# Designing a minibinder against a TfoX/Sxy family protein

The target is a TfoX/Sxy family protein from a Chloroflexota bacterium.

Target sequence: MAKSAGAPRGGSGWEKSPPELVRWFEAITSGIDGIERRQMFGYPAAFANGYMFTGLHQTNWVIRLPGDAFAELQSLGGRPFEPMAGRPMSGFLAFPPELVDGGAPALGPWLERALDYVRSLPPKESGRKSR

Starting binder sequence: NEPEALFKNLPNLDDYTKAMIKYQGGMALKRARAMEAAGDTESEEYKRYRRYADLYLEAVKRGIIEPAPQ

Co-folded model of the target and the binder:
Amino acid sequence: MAKSAGAPRGGSGWEKSPPELVRWFEAITSGIDGIERRQMFGYPAAFANGYMFTGLHQTNWVIRLPGDAFAELQSLGGRPFEPMAGRPMSGFLAFPPELVDGGAPALGPWLERALDYVRSLPPKESGRKSR
Amino acid sequence: NEPEALFKNLPNLDDYTKAMIKYQGGMALKRARAMEAAGDTESEEYKRYRRYADLYLEAVKRGIIEPAPQ
């Protein structure tokens, strides 16, 4: 559909993720044990140990990584995640599109590193037990 | 249902969730107010923005997050 000439509005910050990206995210993360999946402002996200480690935002697939893995992914074209333009969030990157195009074989090792990282952090629990 | 679950857990939110409430919720408030000024308060899009705007305002009121920059 040809709407090539609209005034450029910097994205509203809330465009929906493409449905195929959502389906890939949900398919790939459904194979991961011990995580909690949530909807965050209409975007799917995965949590472990009380921390988000991967999720979608608009057209981006976002991942949380420790310093060495963060630097490595950034060198491969990962870009800082900005929940608002100009406000990069420390420790979070968006996958470069070509890595996303590689699907589970390309993304899986990164997801494992992110998961291992958040599992190493002090637990952050919203649920209590007993009583 | 998602905003209600976040309301229940406001004091124990992780850093990513707080950032999303601050920045996406703040934008939702801006969008909701613009839609109200245009008289568009019946759409599902408006109602969704307004729910998240209210979450943002409550989080700010409770001191869980700082207000987003304009």

All structures and binding outcomes described here are computed predictions rather than measurements.

## The binder's third helix and tail

The first variant combines Arg48Lys and Pro69Leu. In the binder's third helix, Arg48 lies against target Trp14 and hydrogen-bonds to the backbone of target Phe41, while Pro69 in the tail touches target Met84. The pair is predicted to be harmless, and the starting design remains the parent, the best design so far. Lys48 has no lasting contact and Leu69 only grazes target Arg87, suggesting that the original contacts contribute little.

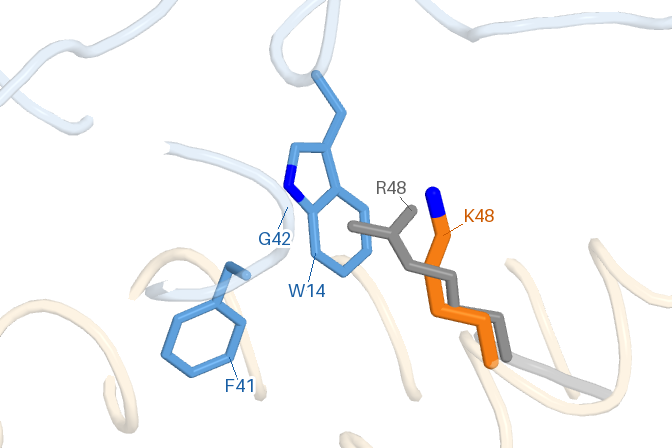
Arg48Lys beside target Trp14, Phe41 and Gly42, with the old side chain gray, the new one orange and target residues blue. Here and below, any dashes link polar atoms that lie close in one sampled model; some don't hold up in repeat predictions, and the text doesn't count them.

## Around target Met40 and Phe41

Met20Ile, Ile21Tyr and Gly25Val all alter the second helix. Binder Met20 and Ile21 rest on target Phe41, which Gly25 just brushes, and Met20 also reaches target His57. This variant ranks far lower and cannot be placed confidently on the target. Crowding around Phe41 is plausible, but no single mutation can be blamed.

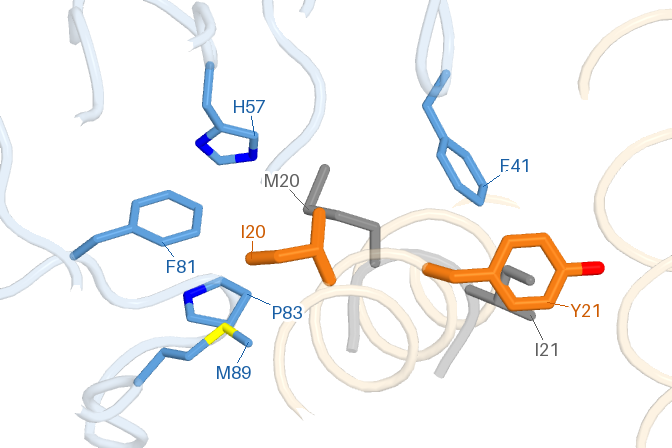
Met20Ile and Ile21Tyr, laid onto the parent's pose, near target Phe41, His57 and Pro83.

The next variant pairs Glu2Met with Tyr16Asp. In the first helix, Glu2 touches target Met40 and hydrogen-bonds to the Phe41 backbone; in the second, Tyr16 nestles among target Met52, Phe81, Met89 and Phe92. Predicted affinity is much lower, and no reliable binding arrangement emerges. Putting a charge in that hydrophobic pocket is probably costly, although losing Glu2 may also matter.

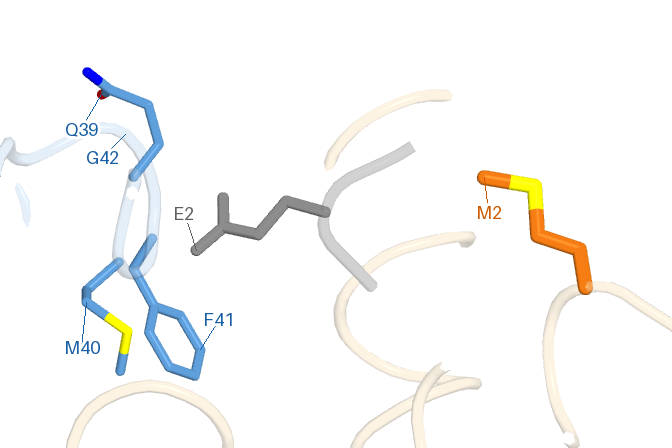
Glu2Met, laid onto the parent's pose, beside target Gln39, Met40 and Phe41.

## Along the binder's second helix

Gln24Arg replaces a residue that touches target Phe41 and hydrogen-bonds to target His57 and the Gly13 backbone. The mutation is predicted to boost binding, and this variant becomes the parent. Arg24 gives up those bonds and lies against target Trp14 and Phe41, so its longer side chain may cover the aromatic surface better. Elsewhere, binder Asp14 gains contact with target Tyr51 and a hydrogen bond to the Met52 backbone, binder Tyr16 reaches target Met40, and binder Arg48 leaves Trp14.

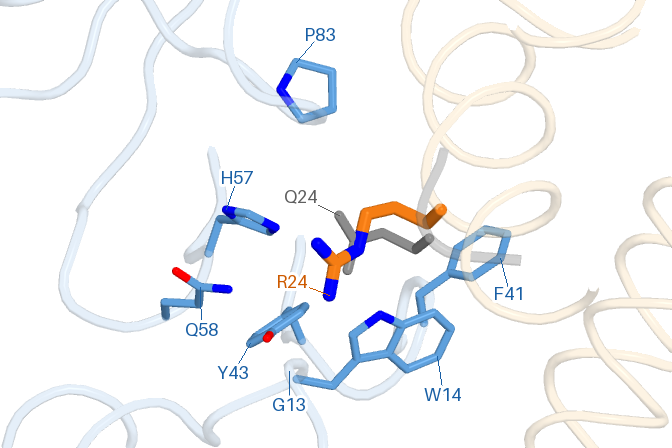
Gln24Arg among target Gly13, Trp14, Phe41 and His57.

Thr17Trp and Tyr23Asp come together. Binder Thr17 sits against target Met40, and Tyr23 lies along the target loop bearing Pro83, Met84 and Arg87. The combination is predicted to be severely damaging. With no dependable model of the complex, the cause is uncertain, but tryptophan may be too large for the space beside Met40.

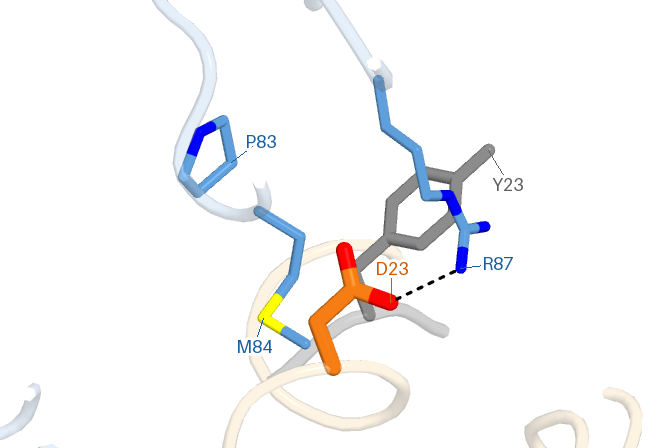
Tyr23Asp beside target Pro83, Met84 and Arg87.

Ile21Val and Arg24Tyr change residues that both touch target Phe41, with Arg24 also meeting target Trp14. The variant ranks higher, and both mutations are carried forward. Val21 keeps its contact, while Tyr24 fits among target Trp14, Phe41, Tyr43 and His57, hydrogen-bonding to Tyr43, His57 and the Gly13 backbone. Binder Leu6 also reaches Phe41, and binder Met20 meets target Pro83. A ring tipped with a hydroxyl seems well suited to this aromatic, partly polar site, though Val21 may share the credit.

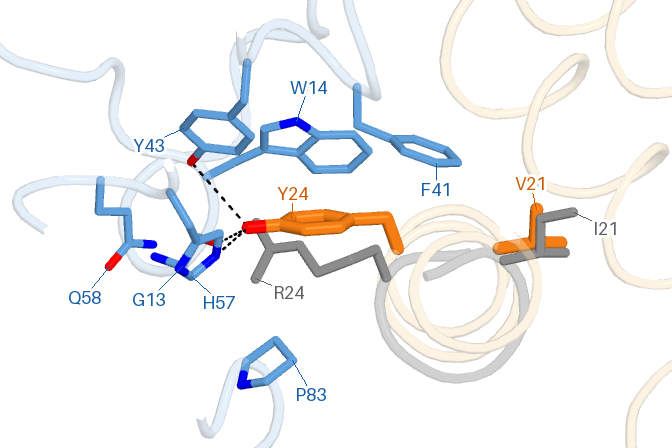
Arg24Tyr and Ile21Val with target Trp14, Phe41, Tyr43 and His57.

## Across target Trp14, Phe41 and Met40

In Met27Tyr with Tyr52Met, the outgoing methionine touches target Gly13 and Trp14, and the outgoing tyrosine, on the third helix, touches target Phe41. Together they are predicted to diminish binding. Tyr27 keeps only Trp14 and Met52 still meets Phe41, but the binder shifts and its Tyr24 loses the hydrogen bond to target Tyr43. A rigid ring at position 27 may fit less easily than a flexible chain.

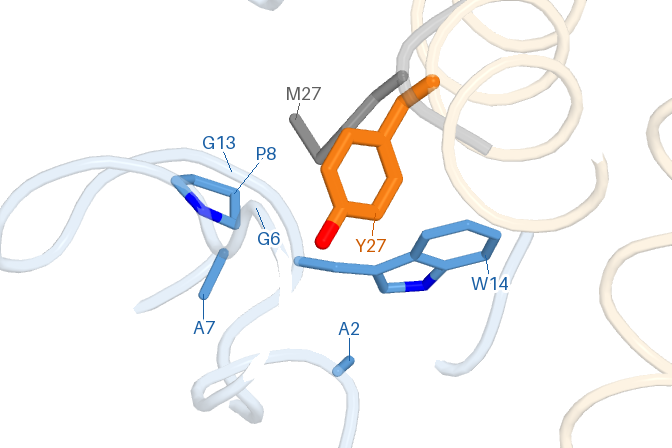
Met27Tyr near target Pro8, Gly13 and Trp14.

Another variant carries Thr17Leu, Met20Tyr and Tyr24Ile. In the parent, Thr17 contacts target Met40, Met20 spans target Phe41 and Pro83, and Tyr24 fills the aromatic site beside target His57. The set is predicted to be very harmful, leaving the binder without a credible placement. Isoleucine cannot make the tyrosine's side-chain hydrogen bonds, but added bulk at either of the other positions could also be responsible.

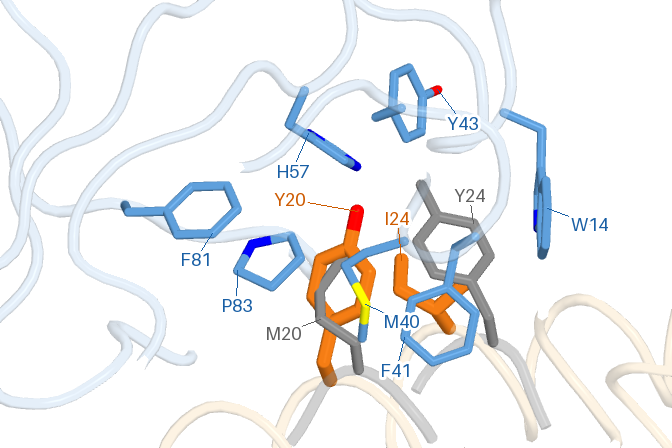
Tyr24Ile and Met20Tyr among target Trp14, Phe41, His57 and Pro83.

Met27Phe, Arg48Ser and Tyr52Gln follow. Binder Met27 rests on target Gly13 and Trp14, Arg48 by now has no stable partner, and Tyr52 meets target Phe41. Predicted affinity is far lower. Phe27 touches Trp14 alone, Ser48 stays clear of the target, and Gln52 reaches Trp14 and Phe41, while binder Met20 leaves target Pro83. A ring at position 27 is again a suspect, but these modest changes do not explain so large a drop.

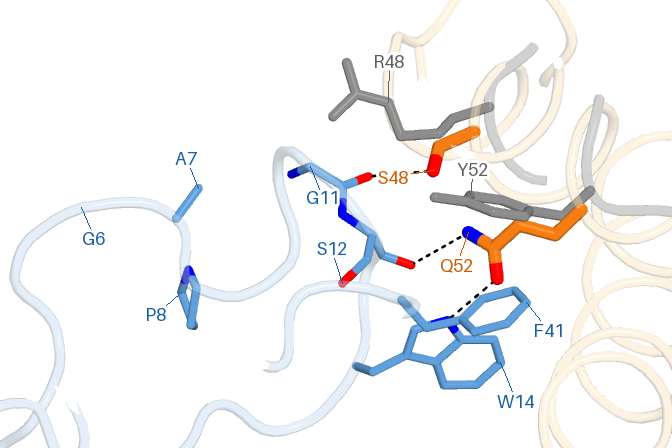
Tyr52Gln and Arg48Ser near target Pro8, Trp14 and Phe41.

Thr17Leu now appears alone, replacing the threonine that sits against target Met40. It ranks far below the parent and yields no trustworthy pose. The likely reason is that this spot has little room for a larger side chain. That could also account for the earlier variants containing Thr17Trp or Thr17Leu, which therefore say little about their accompanying mutations.

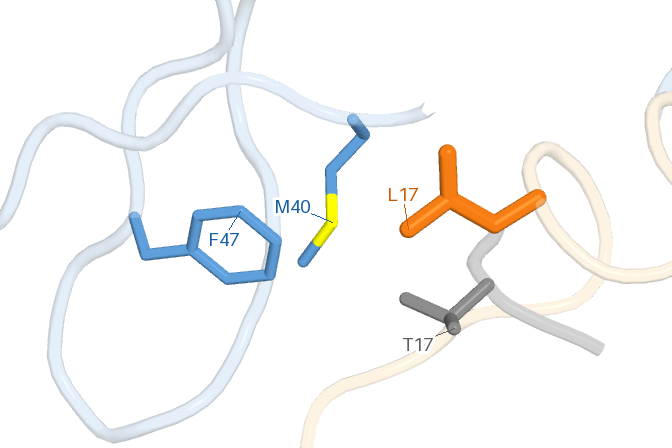
Thr17Leu beside target Met40 and Phe47.

Glu2Phe, Val21Pro and Glu45Gln alter one residue in each helix. Binder Glu2 contacts target Met40 and bonds to the Phe41 backbone, Val21 leans on Phe41, and Glu45 has no persistent contact. The mutations are predicted to diminish binding sharply, and the complex cannot be modelled with confidence. Proline lacks the backbone hydrogen-bond donor that a helix needs and may distort the second helix, although removing the Glu2 bond could contribute.

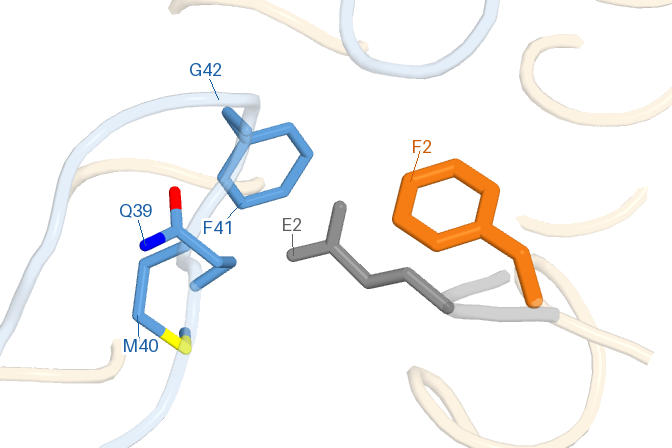
Glu2Phe, laid onto the parent's pose, near target Gln39, Met40 and Phe41.

Tyr52Ala removes a binder ring that lies against target Phe41. The mutation is predicted to be tolerated, but it is not carried forward. Ala52 still touches Phe41, and gains accompany losses elsewhere: binder Tyr16, for example, trades target Met89 for Met40 and Ala45. The ring at position 52 appears dispensable.

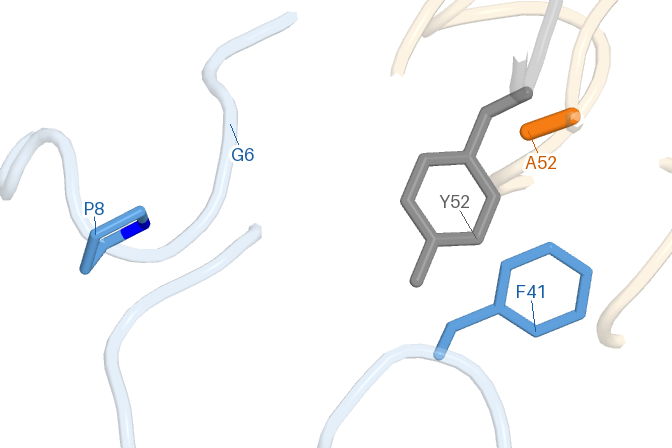
Tyr52Ala with target Gly6, Pro8 and Phe41.

## Target Arg64 and the loops around Gly13 and Pro83

Asp15Asn and Met27Gly affect separate parts of the second helix, where Asp15 forms a salt bridge with target Arg64 and Met27 covers target Gly13 and Trp14. This variant ranks much lower. Asn15 only skims target Met89, Gly27 makes no sustained contact, and the binder changes position. Losing the charge pair, losing the packing and introducing helix-weakening glycine are all plausible causes.

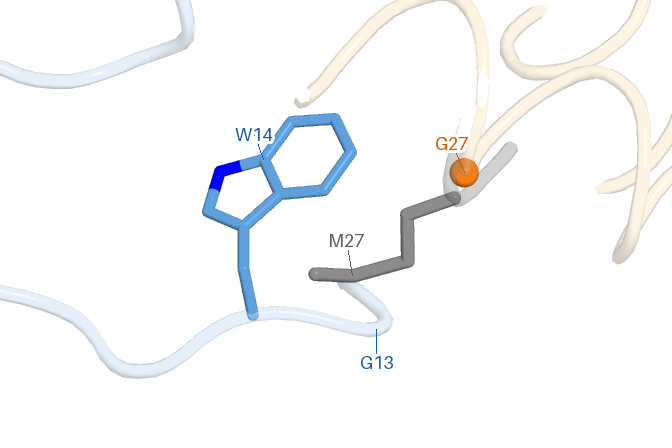
Met27Gly beside target Gly13 and Trp14.

Tyr23Arg is paired with Met27Ser. Binder Tyr23 touches target Pro83 and Met84 and hydrogen-bonds to the Pro83 backbone, while Met27 lies over target Gly13 and Trp14. The pair is predicted to be highly damaging. Arg23 preserves the tyrosine's contacts, but Ser27 scarcely reaches Trp14, the binder moves, and its Asp15 loses the salt bridge to target Arg64. This points toward the short side chain at position 27, without isolating it.

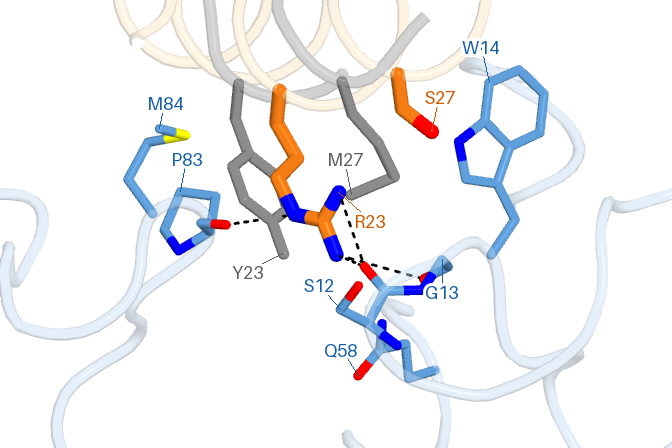
Tyr23Arg and Met27Ser near target Gly13, Trp14, Pro83 and Met84.

## The target's C-terminal stretch

Asn12Glu and Leu13Trp lie in the loop after the binder's first helix. Asn12 hydrogen-bonds to the backbone of target Glu125, and Leu13 brushes target Lys124. Predicted affinity is about the same, so the parent stays. Glu12 rests against Glu125 without that bond, and Trp13 makes only glancing contact with Lys124. This edge of the interface seems permissive, with little to gain from extra bulk.

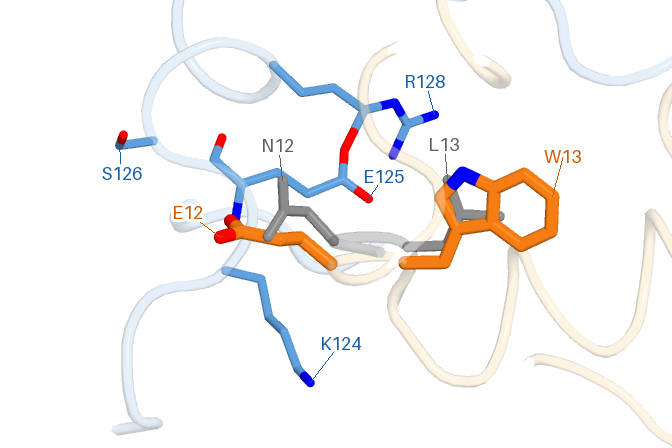
Asn12Glu and Leu13Trp beside target Lys124, Glu125 and Ser126.

## The second helix and its surroundings

Glu4Ala, Thr17Ser and Ile65Val are introduced together. Binder Thr17 contacts target Met40, whereas Glu4 in the first helix and Ile65 in the tail have no regular target partner. The combination is predicted to be advantageous and becomes the parent. Ser17 lightly touches target Met40 and Phe47, binder Asp15 gains target Met89 and Phe92, and binder Tyr16 exchanges Met89 for Met40. A smaller residue may let its neighbors settle more closely, consistent with the leucine result, though the other two mutations could contribute.

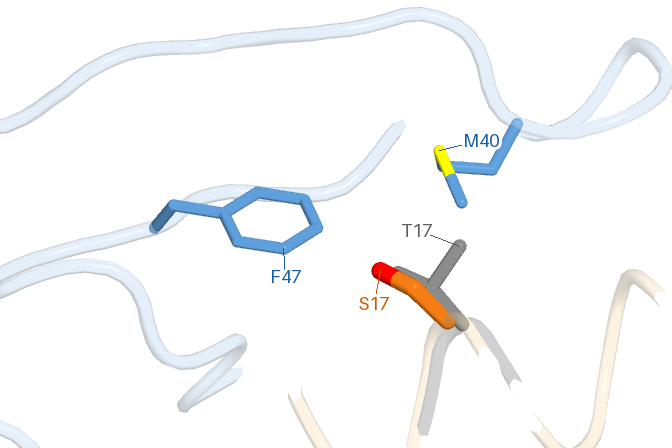
Thr17Ser beside target Met40 and Phe47.

Tyr23Glu, Met27Lys and Glu45Leu make up the next variant. Binder Tyr23 lies along target Pro83, Met84 and Arg87, Met27 meets target Gly13 and Trp14, and Glu45 has no consistent contact. It ranks about level with the parent and is not adopted. Glu23 retains Pro83 and Met84, Lys27 retains Gly13 and Trp14, and Leu45 stays off the target. Lysine's long, flexible chain probably stands in for methionine, and position 23 appears not to require a ring.

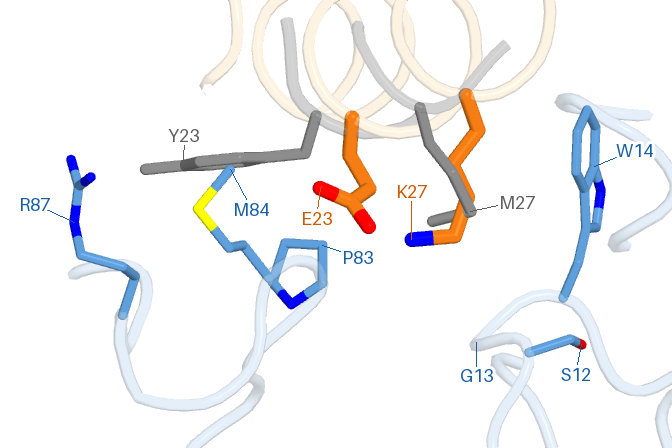
Met27Lys and Tyr23Glu with target Gly13, Trp14, Pro83, Met84 and Arg87.

Asp15Glu comes with Tyr24Ala. Binder Asp15 pairs with target Arg64 and touches Met89 and Phe92; binder Tyr24 sits among target Trp14, Phe41, Tyr43 and His57, bonding to His57 and the Gly13 backbone. The mutations are predicted to be harmful. Glu15 loses the salt bridge despite keeping its charge and merely grazes Met89, while Ala24 retains only Trp14 and Phe41. Both the reach of the acid and the filling of the aromatic site may matter.

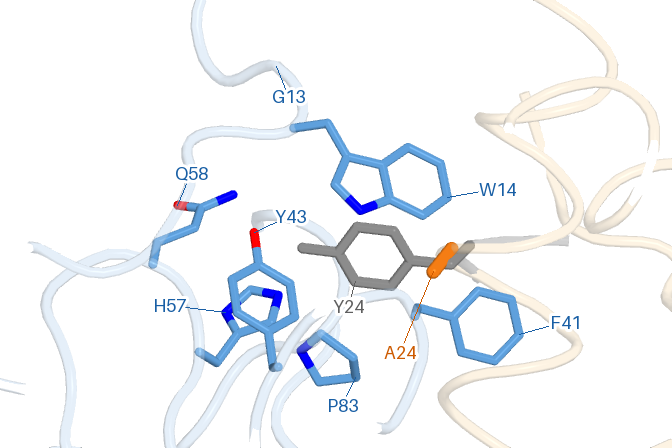
Tyr24Ala among target Gly13, Trp14, Phe41, Tyr43 and His57.

## The whole interface

The best design carries Glu4Ala, Thr17Ser, Ile21Val, Gln24Tyr and Ile65Val. It ranks far higher than the starting design, and its interface is predicted with confidence.

Final binder sequence: NEPAALFKNLPNLDDYSKAMVKYYGGMALKRARAMEAAGDTESEEYKRYRRYADLYLEAVKRGIVEPAPQ

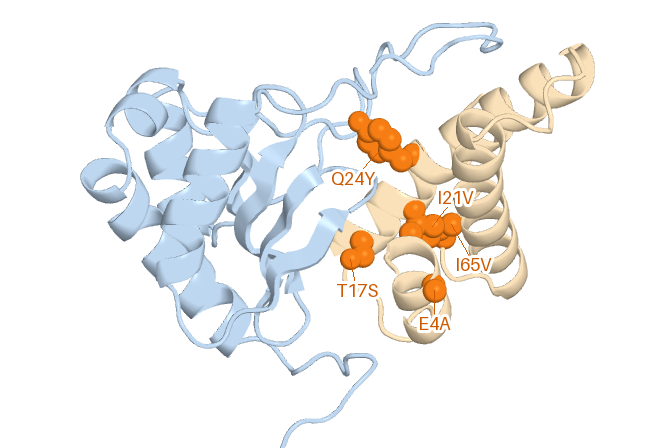
The final complex, with the target pale blue, the binder pale orange and side chains that differ from the start as orange spheres.

The predictions favor a binder whose second helix carries the interface. At position 24 they favor tyrosine, which combines packing against target Trp14, Phe41 and Tyr43 with hydrogen bonds to target His57 and Gly13. Position 17 appears to need a small residue such as serine beside target Met40. Position 27 suits a long, flexible chain, methionine or lysine, over target Gly13 and Trp14.

On evidence from combined mutations only, the predictions also favor keeping binder Asp15 opposite target Arg64, binder Tyr16 in its hydrophobic pocket, and binder Glu2, Met20 and Val21 around target Phe41. Binder positions 12, 13, 23, 48, 52 and 69 each accept at least one substitution.

The clearest thing to avoid is bulk at position 17. Rings or very short side chains at 27, proline within the second helix, and replacements for Asp15, Tyr16 or Tyr24 also appear only in variants with lower predicted affinity.